# Designing a nanobody against a DUF6894 domain

The target is a DUF6894 domain-containing protein from Sphingomonas sp. Leaf357.

Target sequence: MPRYFFNIHNDTLTQDYEGREFASLDAAREYAISETRILAAESVRELGHLILDHRIDILTTGHERVATIRFGDVIKIKPHEIGRKS

Starting nanobody, numbered sequentially along the chain: QVQLQESGGGLVQAGGSLRLSCAASGYTYSFGRMGWYRQAPGKEREFVAAIYNDGSTNYADSVKGRFTISRDNAKNTVYLQMNSLKPEDTAVYYCAASKYVLIPPGYWGQGTQVTVSS

Structure prediction before any mutation:
Amino acid sequence: MPRYFFNIHNDTLTQDYEGREFASLDAAREYAISETRILAAESVRELGHLILDHRIDILTTGHERVATIRFGDVIKIKPHEIGRKS
Amino acid sequence: QVQLQESGGGLVQAGGSLRLSCAASGYTYSFGRMGWYRQAPGKEREFVAAIYNDGSTNYADSVKGRFTISRDNAKNTVYLQMNSLKPEDTAVYYCAASKYVLIPPGYWGQGTQVTVSS
């Protein structure tokens, strides 16, 4: 199974030197989406902010970046309703 | 006040087995990841094995098929069963844990010595 590495770009850079095996890039991406949401929730809880350009990069063993998951890509922000007729 | 306490290290003949234990205390929630690292004299600390909150595992190539990581969530304890030990496995073994799966370990034990004699 291919091994993928997940570098976190938030308030710091956290490099993944261990990696983890997944059956496909799609499986690695689905995993990263879930973990990105958790990290974003942690940012709100610990720091009181959410920076939508923070991201996780997915790399191969050859150090090629094959996907990027931004916080803003996996979080839906629904605005406050103003002027509602009902 | 999170503490990781390793036990089970010692001296063993090549081909033998040891079981390491790591008990976590002072943390009321589960860790996203718990695992083992090792450091031999004059070498960099290296990854050995990890178990994730979904029950999946990850092993370094040098230990696959010989070492097995497992977890007892009721006791908040992680185990490393080490079989077919080689002199090259001689190292200080560290338990490590992270709150989140993708974050490198932020909690470390004091280490336990494993010595494999030929």
């Amino acid at each position: 199974m291919p091994r993928y590495f997940f570098n976190i770009h938030n308030d710091t850079l956290t490099q993944d030197y261990e990696g983890r095996e997944f059956a496909s890039l799609d499986a690695a991406r689905e995993y990263a989406i879930s973990e990105t949401r958790i990290l974003a929730a942690e940012s709100v809880r610990e720091l009181g902010h959410l920076i939508l350009d923070h991201r996780i990069d997915i790399l191969t063993t050859g150090h090629e970046r094959v996907a990027t998951i931004r916080f803003g890509d996996v979080i839906k922000i629904k605005p406050h309703e103003i002027g509602r007729k009902s | 006040q999170v503490q990781l306490q390793e036990s089970g290290g010692g001296l063993v003949q090549a081909g033998g087995s040891l079981r390491l234990s790591c008990a976590a205390s002072g943390y009321t929630y589960s860790f996203g990841r718990m695992g083992w690292y090792r450091q031999a004299p004059g070498k960099e600390r290296e990854f050995v094995a990890a178990i994730y909150n979904d029950g999946s595992t990850n092993y370094a190539d040098s230990v696959k098929g010989r070492f097995t990581i497992s977890r007892d969530n009721a006791k908040n304890t992680v185990y490393l069963q080490m079989n077919s030990l080689k002199p090259e496995d001689t190292a200080v073994y560290y338990c490590a844990a992270s709150k989140y799966v993708l974050i490198p370990p932020g909690y470390w034990g004091q280490g336990t010595q494993v010595t494999v004699s030929s």

The structures and outcomes here all come from computation, so they are plausible predictions that no experiment has checked.

## CDR1 and the middle of CDR3

What happens when the binder takes R33K and I103M together? R33, in CDR1, forms a salt bridge with the target's E18, and I103, in CDR3, rests against the target's L39.

The pair is predicted to be helpful and is carried forward. K33 keeps the salt bridge, M103 only brushes the target's I8, T14 and L39, and the binder's Y100 now reaches L39. The flexible methionine may let the loop settle more comfortably, but either swap could be responsible.

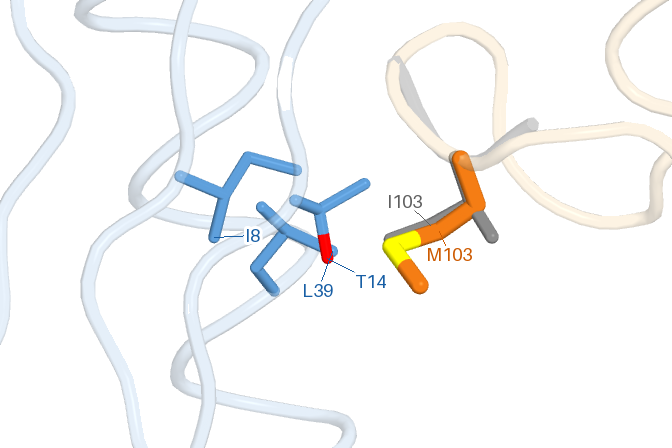
I103M beside the target's I8, T14 and L39, with the old side chain in gray, the new one in orange and target residues in blue. Throughout, dashed lines are the polar contacts of just the one model drawn; the text goes by what most predictions agree on, which may be fewer bonds.

How does the binder respond to Y52A, N58A, L102S and P104I? In CDR2, Y52 lies against the target's R20, and N58 hydrogen-bonds to its R3 and G19 backbone. In CDR3, L102 nestles among the target's F6, Y31, E35 and I56, while P104 meets T14.

This design is far inferior by the score, and the model cannot place it reliably on the target. Trimming side chains in both loops probably removes too much support, though no single swap can be blamed.

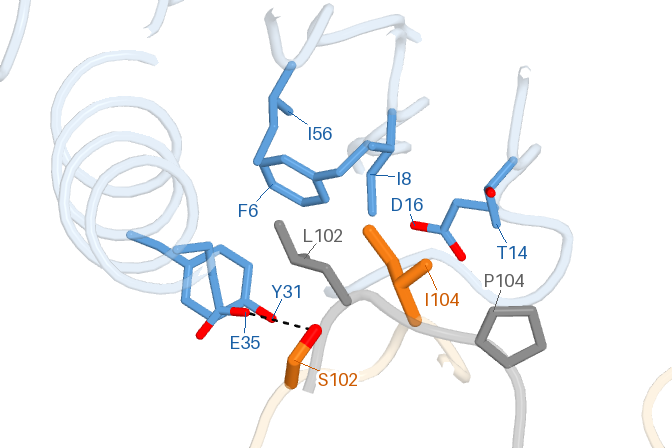
L102S and P104I, with the target's F6, I8, T14, Y31, E35 and I56.

What does V101S do in CDR3, where the valine leans on the target's Y31 and E35?

By the score it is superior to the best design so far, and it is kept. S101 hydrogen-bonds to both residues. A tyrosine hydroxyl and a glutamate carboxylate offer polar partners that valine cannot use, which likely explains the gain.

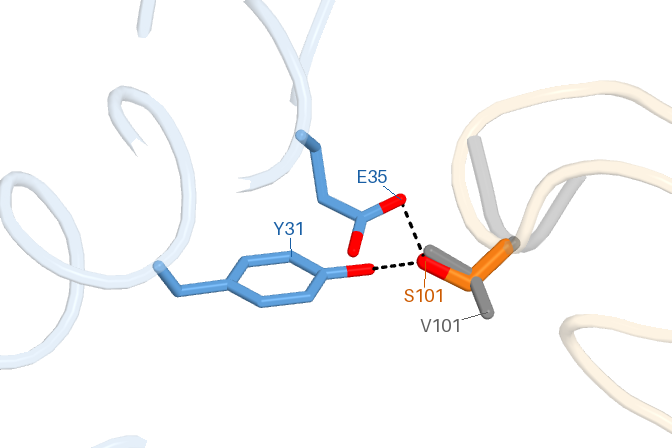
V101S next to the target's Y31 and E35.

Does Y29S matter, given that this CDR1 tyrosine has no lasting contact with the target?

The swap is predicted to be harmless, but it brings no gain and Y29 stays. Serine also remains clear of the target, so the interface seems to have little use for either side chain.

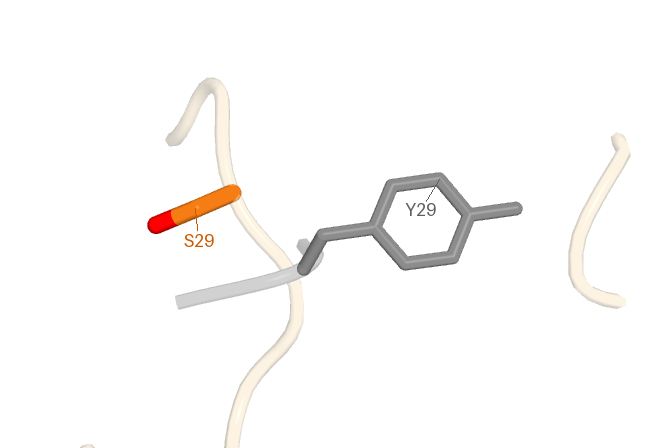
Y29S, with no target residue near enough to draw.

## CDR2 and its neighboring loops

What comes of Y52L with D54N in CDR2? Y52 packs against the target's R20, which D54 only grazes in the best design so far.

The combination is predicted to be harmful and is set aside. L52 still meets R20, but N54 has no stable partner, and the binder's M103 loses the target's I8. An aromatic face and a nearby negative charge both suit arginine, so giving up either could account for the loss.

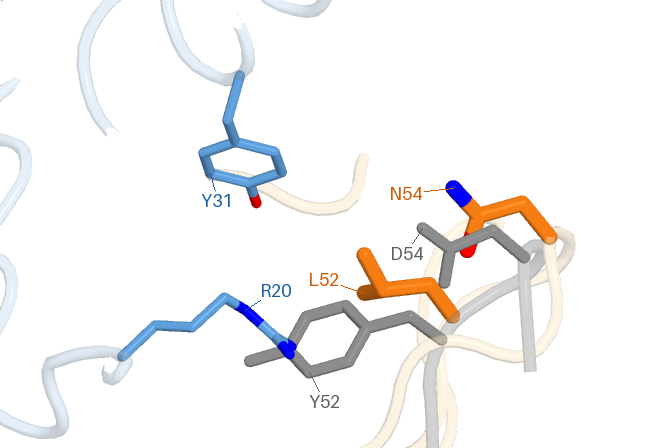
Y52L and D54N near the target's R20 and Y31.

How do Y52W, K99R, Y100W and L102G fare as a set? Y52 covers the target's R20. In CDR3, K99 pairs with the target's E42 close to the like-charged R45, Y100 lies on I38, L39 and E42 and hydrogen-bonds to E42, and L102 fills the pocket around F6.

They are predicted to be very harmful, leaving no dependable binding arrangement. Glycine presumably empties the pocket, and the tryptophans may crowd their sites, but these effects cannot be separated.

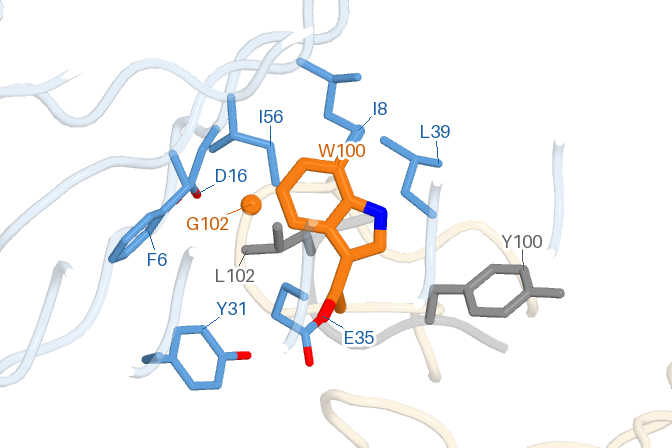
Y100W and L102G among the target's F6, I8, Y31, E35, L39 and I56.

What about Y52T, D54L, S56G and Y100H? The CDR2 residues gather around the target's R20, with Y52 packing, D54 just in reach and S56 making a hydrogen bond. Y100 sits on the target's helix at I38, L39 and E42.

The result is much inferior by the score, and its position on the target is uncertain. R20 would lose its ring, acid and hydroxyl partners at once, which may be enough whatever the histidine does.

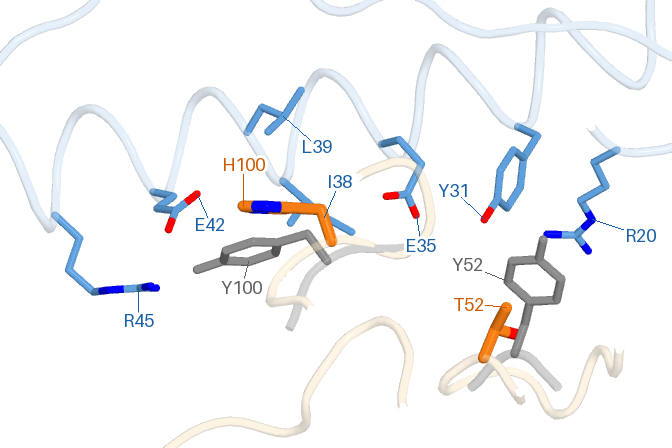
Y100H and Y52T, with the target's R20, Y31, E35, I38, L39, E42 and R45.

What follows from K33H, Y52R, D54G and Y100L? K33 holds the salt bridge to the target's E18, Y52 and more faintly D54 meet its R20, and Y100 covers I38, L39 and E42.

This round is predicted to be strongly harmful, and no convincing complex emerges. Histidine is usually uncharged and would be a weak partner for E18, while R52 could repel R20. Both explanations remain guesses.

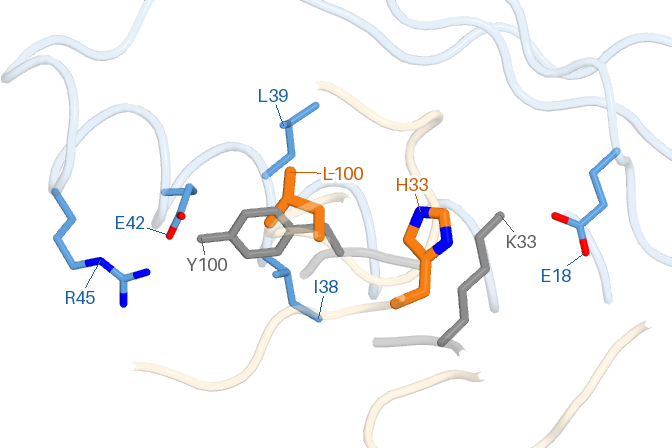
Y100L and K33H, with the target's E18, I38, L39, E42 and R45.

## The sides of CDR3 and the target's charged loop

What is the effect of Y100K with P104Q? Y100 packs on the target's I38, L39 and E42 and hydrogen-bonds to E42, while P104 rests on T14.

By the score the design is far inferior. K100 reaches L39 and E42, but lacks the I38 contact and the hydrogen bond and gains no salt bridge. Q104 merely skims the target's T14, Q15 and Y17. The target's I8 also changes partners, from the binder's M103 to L102. Losing the ring's coverage or proline's stiffness could be the cause.

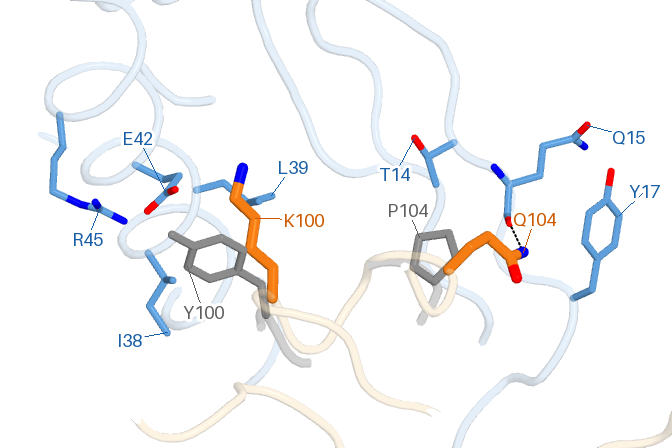
Y100K and P104Q, with the target's T14, Q15, Y17, I38, L39, E42 and R45.

What if the binder takes K33N and D54Q, where K33 pairs with the target's E18 and D54 lightly touches its R20?

These swaps are predicted to be very harmful, and the model finds no trustworthy placement. Each removes a charge that complements the target. The salt bridge to E18 seems the larger loss, although neither swap is tested alone.

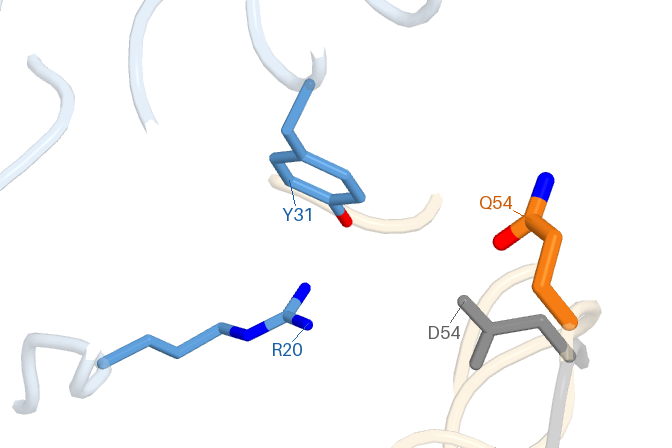
D54Q near the target's R20 and Y31.

What does L102H do by itself? The binder's leucine is lodged among the target's F6, Y31, E35 and I56.

This one swap is predicted to be severely harmful, leaving the binder without a reliable position. The pocket is largely hydrophobic, and a rigid, polar ring probably fits it poorly and is costly to bury.

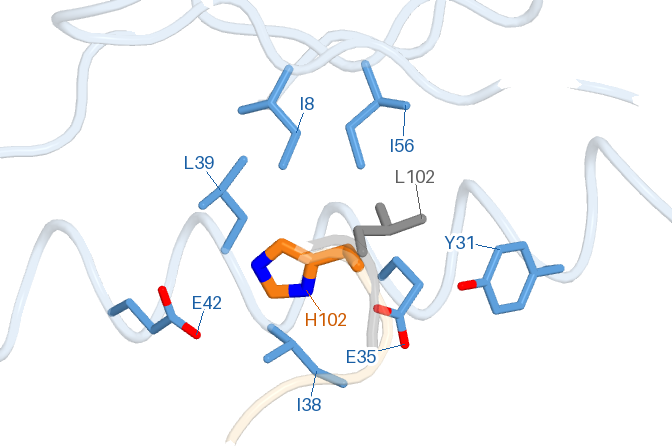
L102H, with the target's I8, Y31, E35, I38, L39, E42 and I56.

How does N58T with Y100V compare? N58 hydrogen-bonds to the target's R3 and G19 backbone and also touches R20. Y100 spans I38, L39 and E42.

The pair is inferior by the score, and by a wide margin. T58 makes no lasting contact, and V100 meets E35, I38 and L39 but misses E42. Both side chains appear too short to take over the old roles, so either may contribute.

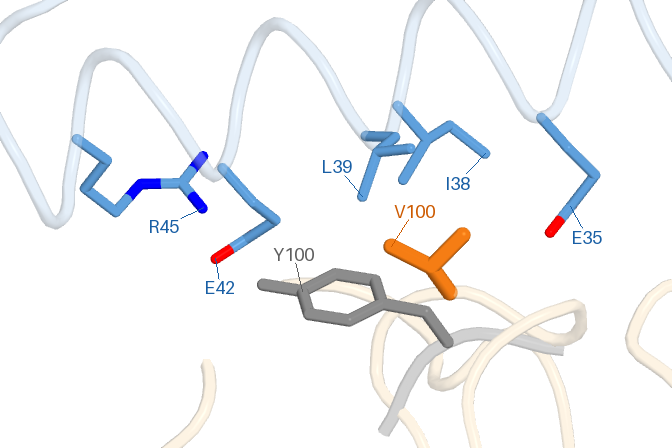
Y100V against the target's E35, I38, L39, E42 and R45.

## Loop positions outside the contact surface

Does S30R change anything in CDR1, where the serine has no steady partner on the target?

It is predicted to be harmless, with no real improvement, and is not adopted in this round. Even the long arginine finds no persistent contact, so its charge probably has little to act on.

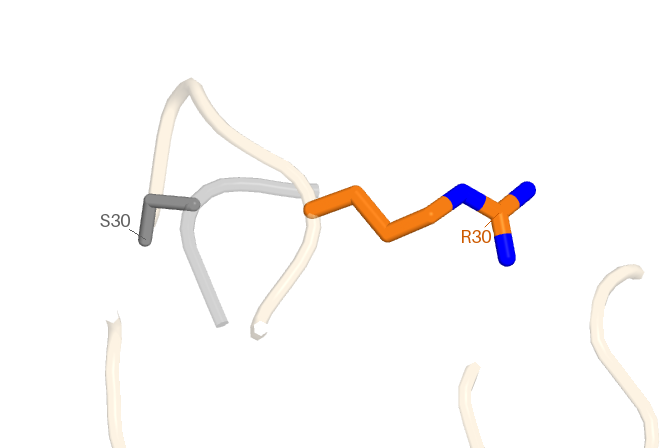
S30R, with no target residue within drawing range.

What happens when S30R comes with G32A in CDR1, N53S in CDR2 and S98H in CDR3? None of the original residues holds a steady contact with the target.

This set is superior by the score and becomes the best design so far. The new residues stay off the target too, while the binder's L102 gains the target's I8 and loses I56. The contacts do not explain the gain, which might come from loop shape. Since S30R alone makes little difference, at least one of the other swaps is probably needed.

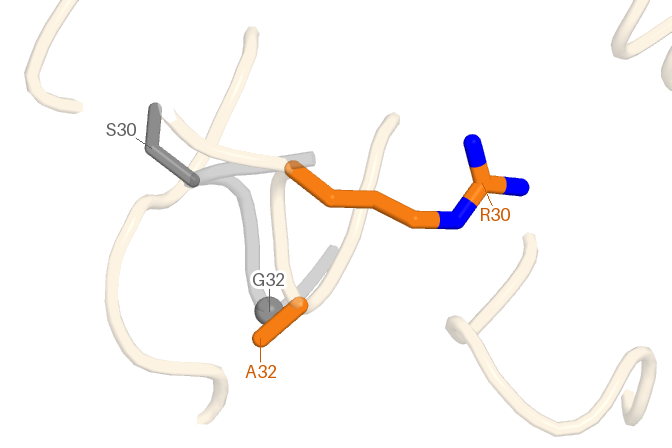
S30R and G32A, with no target residue close enough to show.

## The CDR3 tip, the target's helix and nearby sites

What do Y100F and L102M do together? Y100 now packs against the target's I38 and E42, and L102 against F6, I8, Y31 and E35.

They are predicted to be harmless but no better, so neither is kept here. F100 adds L39, and M102 adds the target's A32 and I56. Both preserve hydrophobic bulk, which likely explains the tolerance, and the extra contacts bring no net benefit.

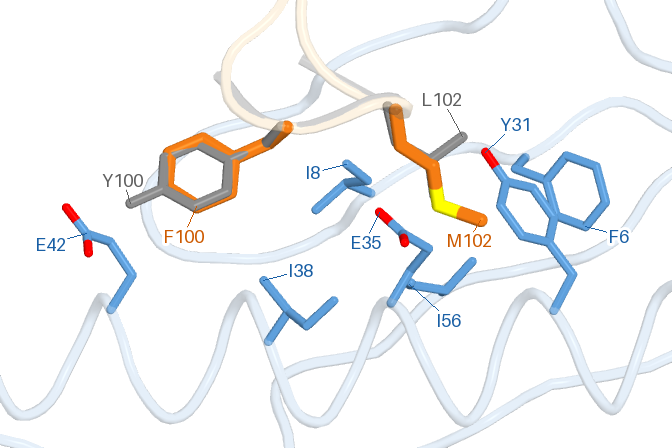
L102M and Y100F, with the target's F6, I8, Y31, E35, I38, E42 and I56.

How does the binder take Y52D, S56E, K99D and L102N? Y52 and S56 engage the target's R20, K99 sits near the like-charged R45, and L102 occupies the pocket at F6 and I8.

The set is predicted to be highly harmful, and no credible complex is found. Acids near arginines look attractive, but D99 would also approach the target's E42, and R20 loses its aromatic partner. A polar asparagine in the pocket could be damaging enough on its own.

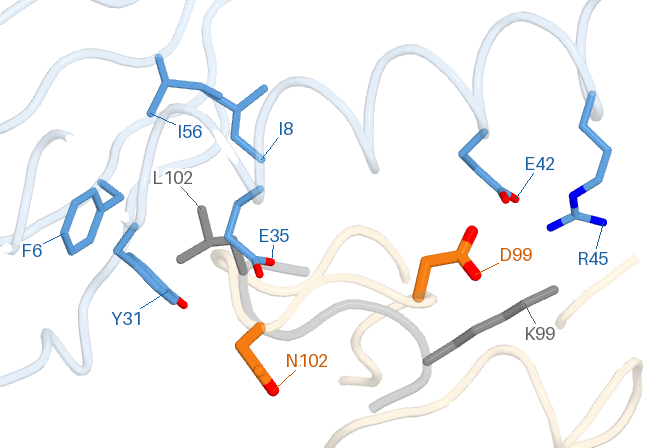
L102N and K99D, with the target's F6, I8, Y31, E35, E42, R45 and I56.

What about L102A alone, in place of the leucine that touches the target's F6, I8, Y31 and E35?

It is far inferior by the score. A102 touches E35 and hydrogen-bonds to it through the backbone, but no longer reaches F6, I8 or Y31. Taken with the histidine and methionine variants, this suggests that the pocket needs a side chain that is both nonpolar and large enough to fill it.

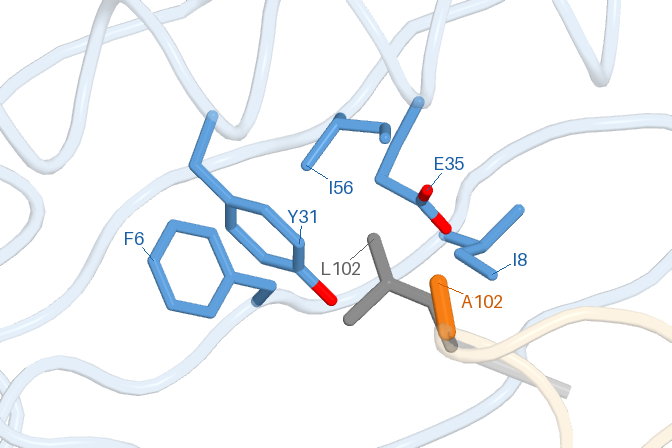
L102A, with the target's F6, I8, Y31, E35 and I56.

What results from pairing Y100F with S101K? Y100 lies on the target's I38 and E42, and S101 hydrogen-bonds to its Y31 and E35.

The two are predicted to be helpful and are carried forward. F100 extends the packing to L39. K101 lies along Y31 and E35 and forms a salt bridge with E35, despite coming near the target's positive R20. Lysine plausibly combines the packing seen with valine and a polar interaction like serine's, though neither swap is isolated.

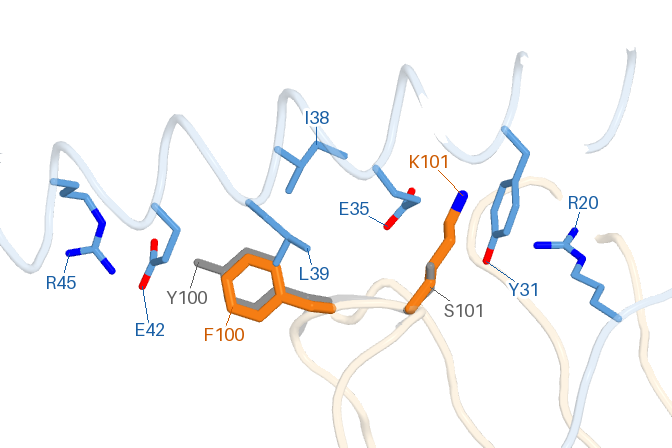
Y100F and S101K, with the target's R20, Y31, E35, I38, L39, E42 and R45.

What do D54A and P104Q bring? D54 is at the edge of contact with the target's R20, and P104 packs against T14.

The design is much inferior by the score and is dropped. Neither new residue holds a contact, and the binder's M103 comes away from the target's I8. Both rounds with P104Q lose that contact and fare badly, hinting that proline shapes the loop, but the missing charge at 54 may matter too.

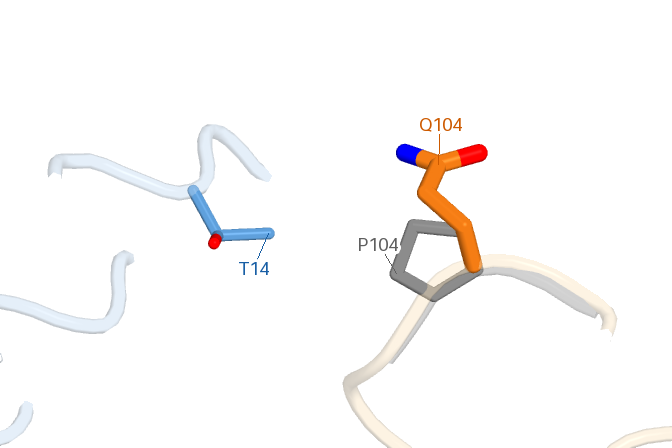
P104Q beside the target's T14.

## What this target wants from a binder

The best design overall differs from the start by S30R, G32A, R33K, N53S, S98H, Y100F, S101K and I103M. It is far superior to the start by the score, and its interface is predicted with confidence.

Its sequence is: QVQLQESGGGLVQAGGSLRLSCAASGYTYRFAKMGWYRQAPGKEREFVAAIYSDGSTNYADSVKGRFTISRDNAKNTVYLQMNSLKPEDTAVYYCAAHKFKLMPPGYWGQGTQVTVSS

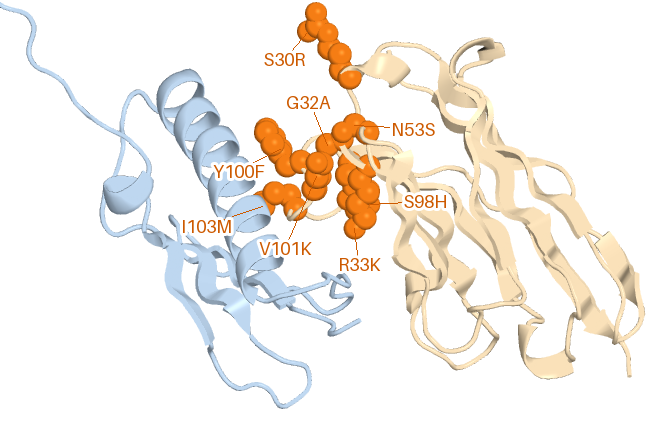
The whole final complex, with the target in pale blue, the binder in pale orange and side chains that differ from the start as orange spheres.

The predictions most clearly favor leucine, or perhaps methionine, at binder position 102, filling the pocket formed by the target's F6, I8, Y31 and E35. Position 101 does well with a polar or positive partner for E35, and position 100 with phenylalanine or tyrosine across I38, L39 and E42. The binder's K99 pairs with E42, while M103 and P104 meet I8 and T14.

At the target's charged loop, the predictions favor a positive residue at binder position 33 for E18, with Y52, D54, S56 and N58 kept around R20, R3 and G19. That evidence comes from combined swaps, so individual contributions are uncertain. The framework's Y37 and F47 also meet E18, and its K64 pairs with E21, but these are untested.

Above all, the predictions argue against a small or polar residue at binder position 102. More tentatively, they disfavor losing the aromatic rings at 52 and 100, the charges at 33 and 54, or the proline at 104.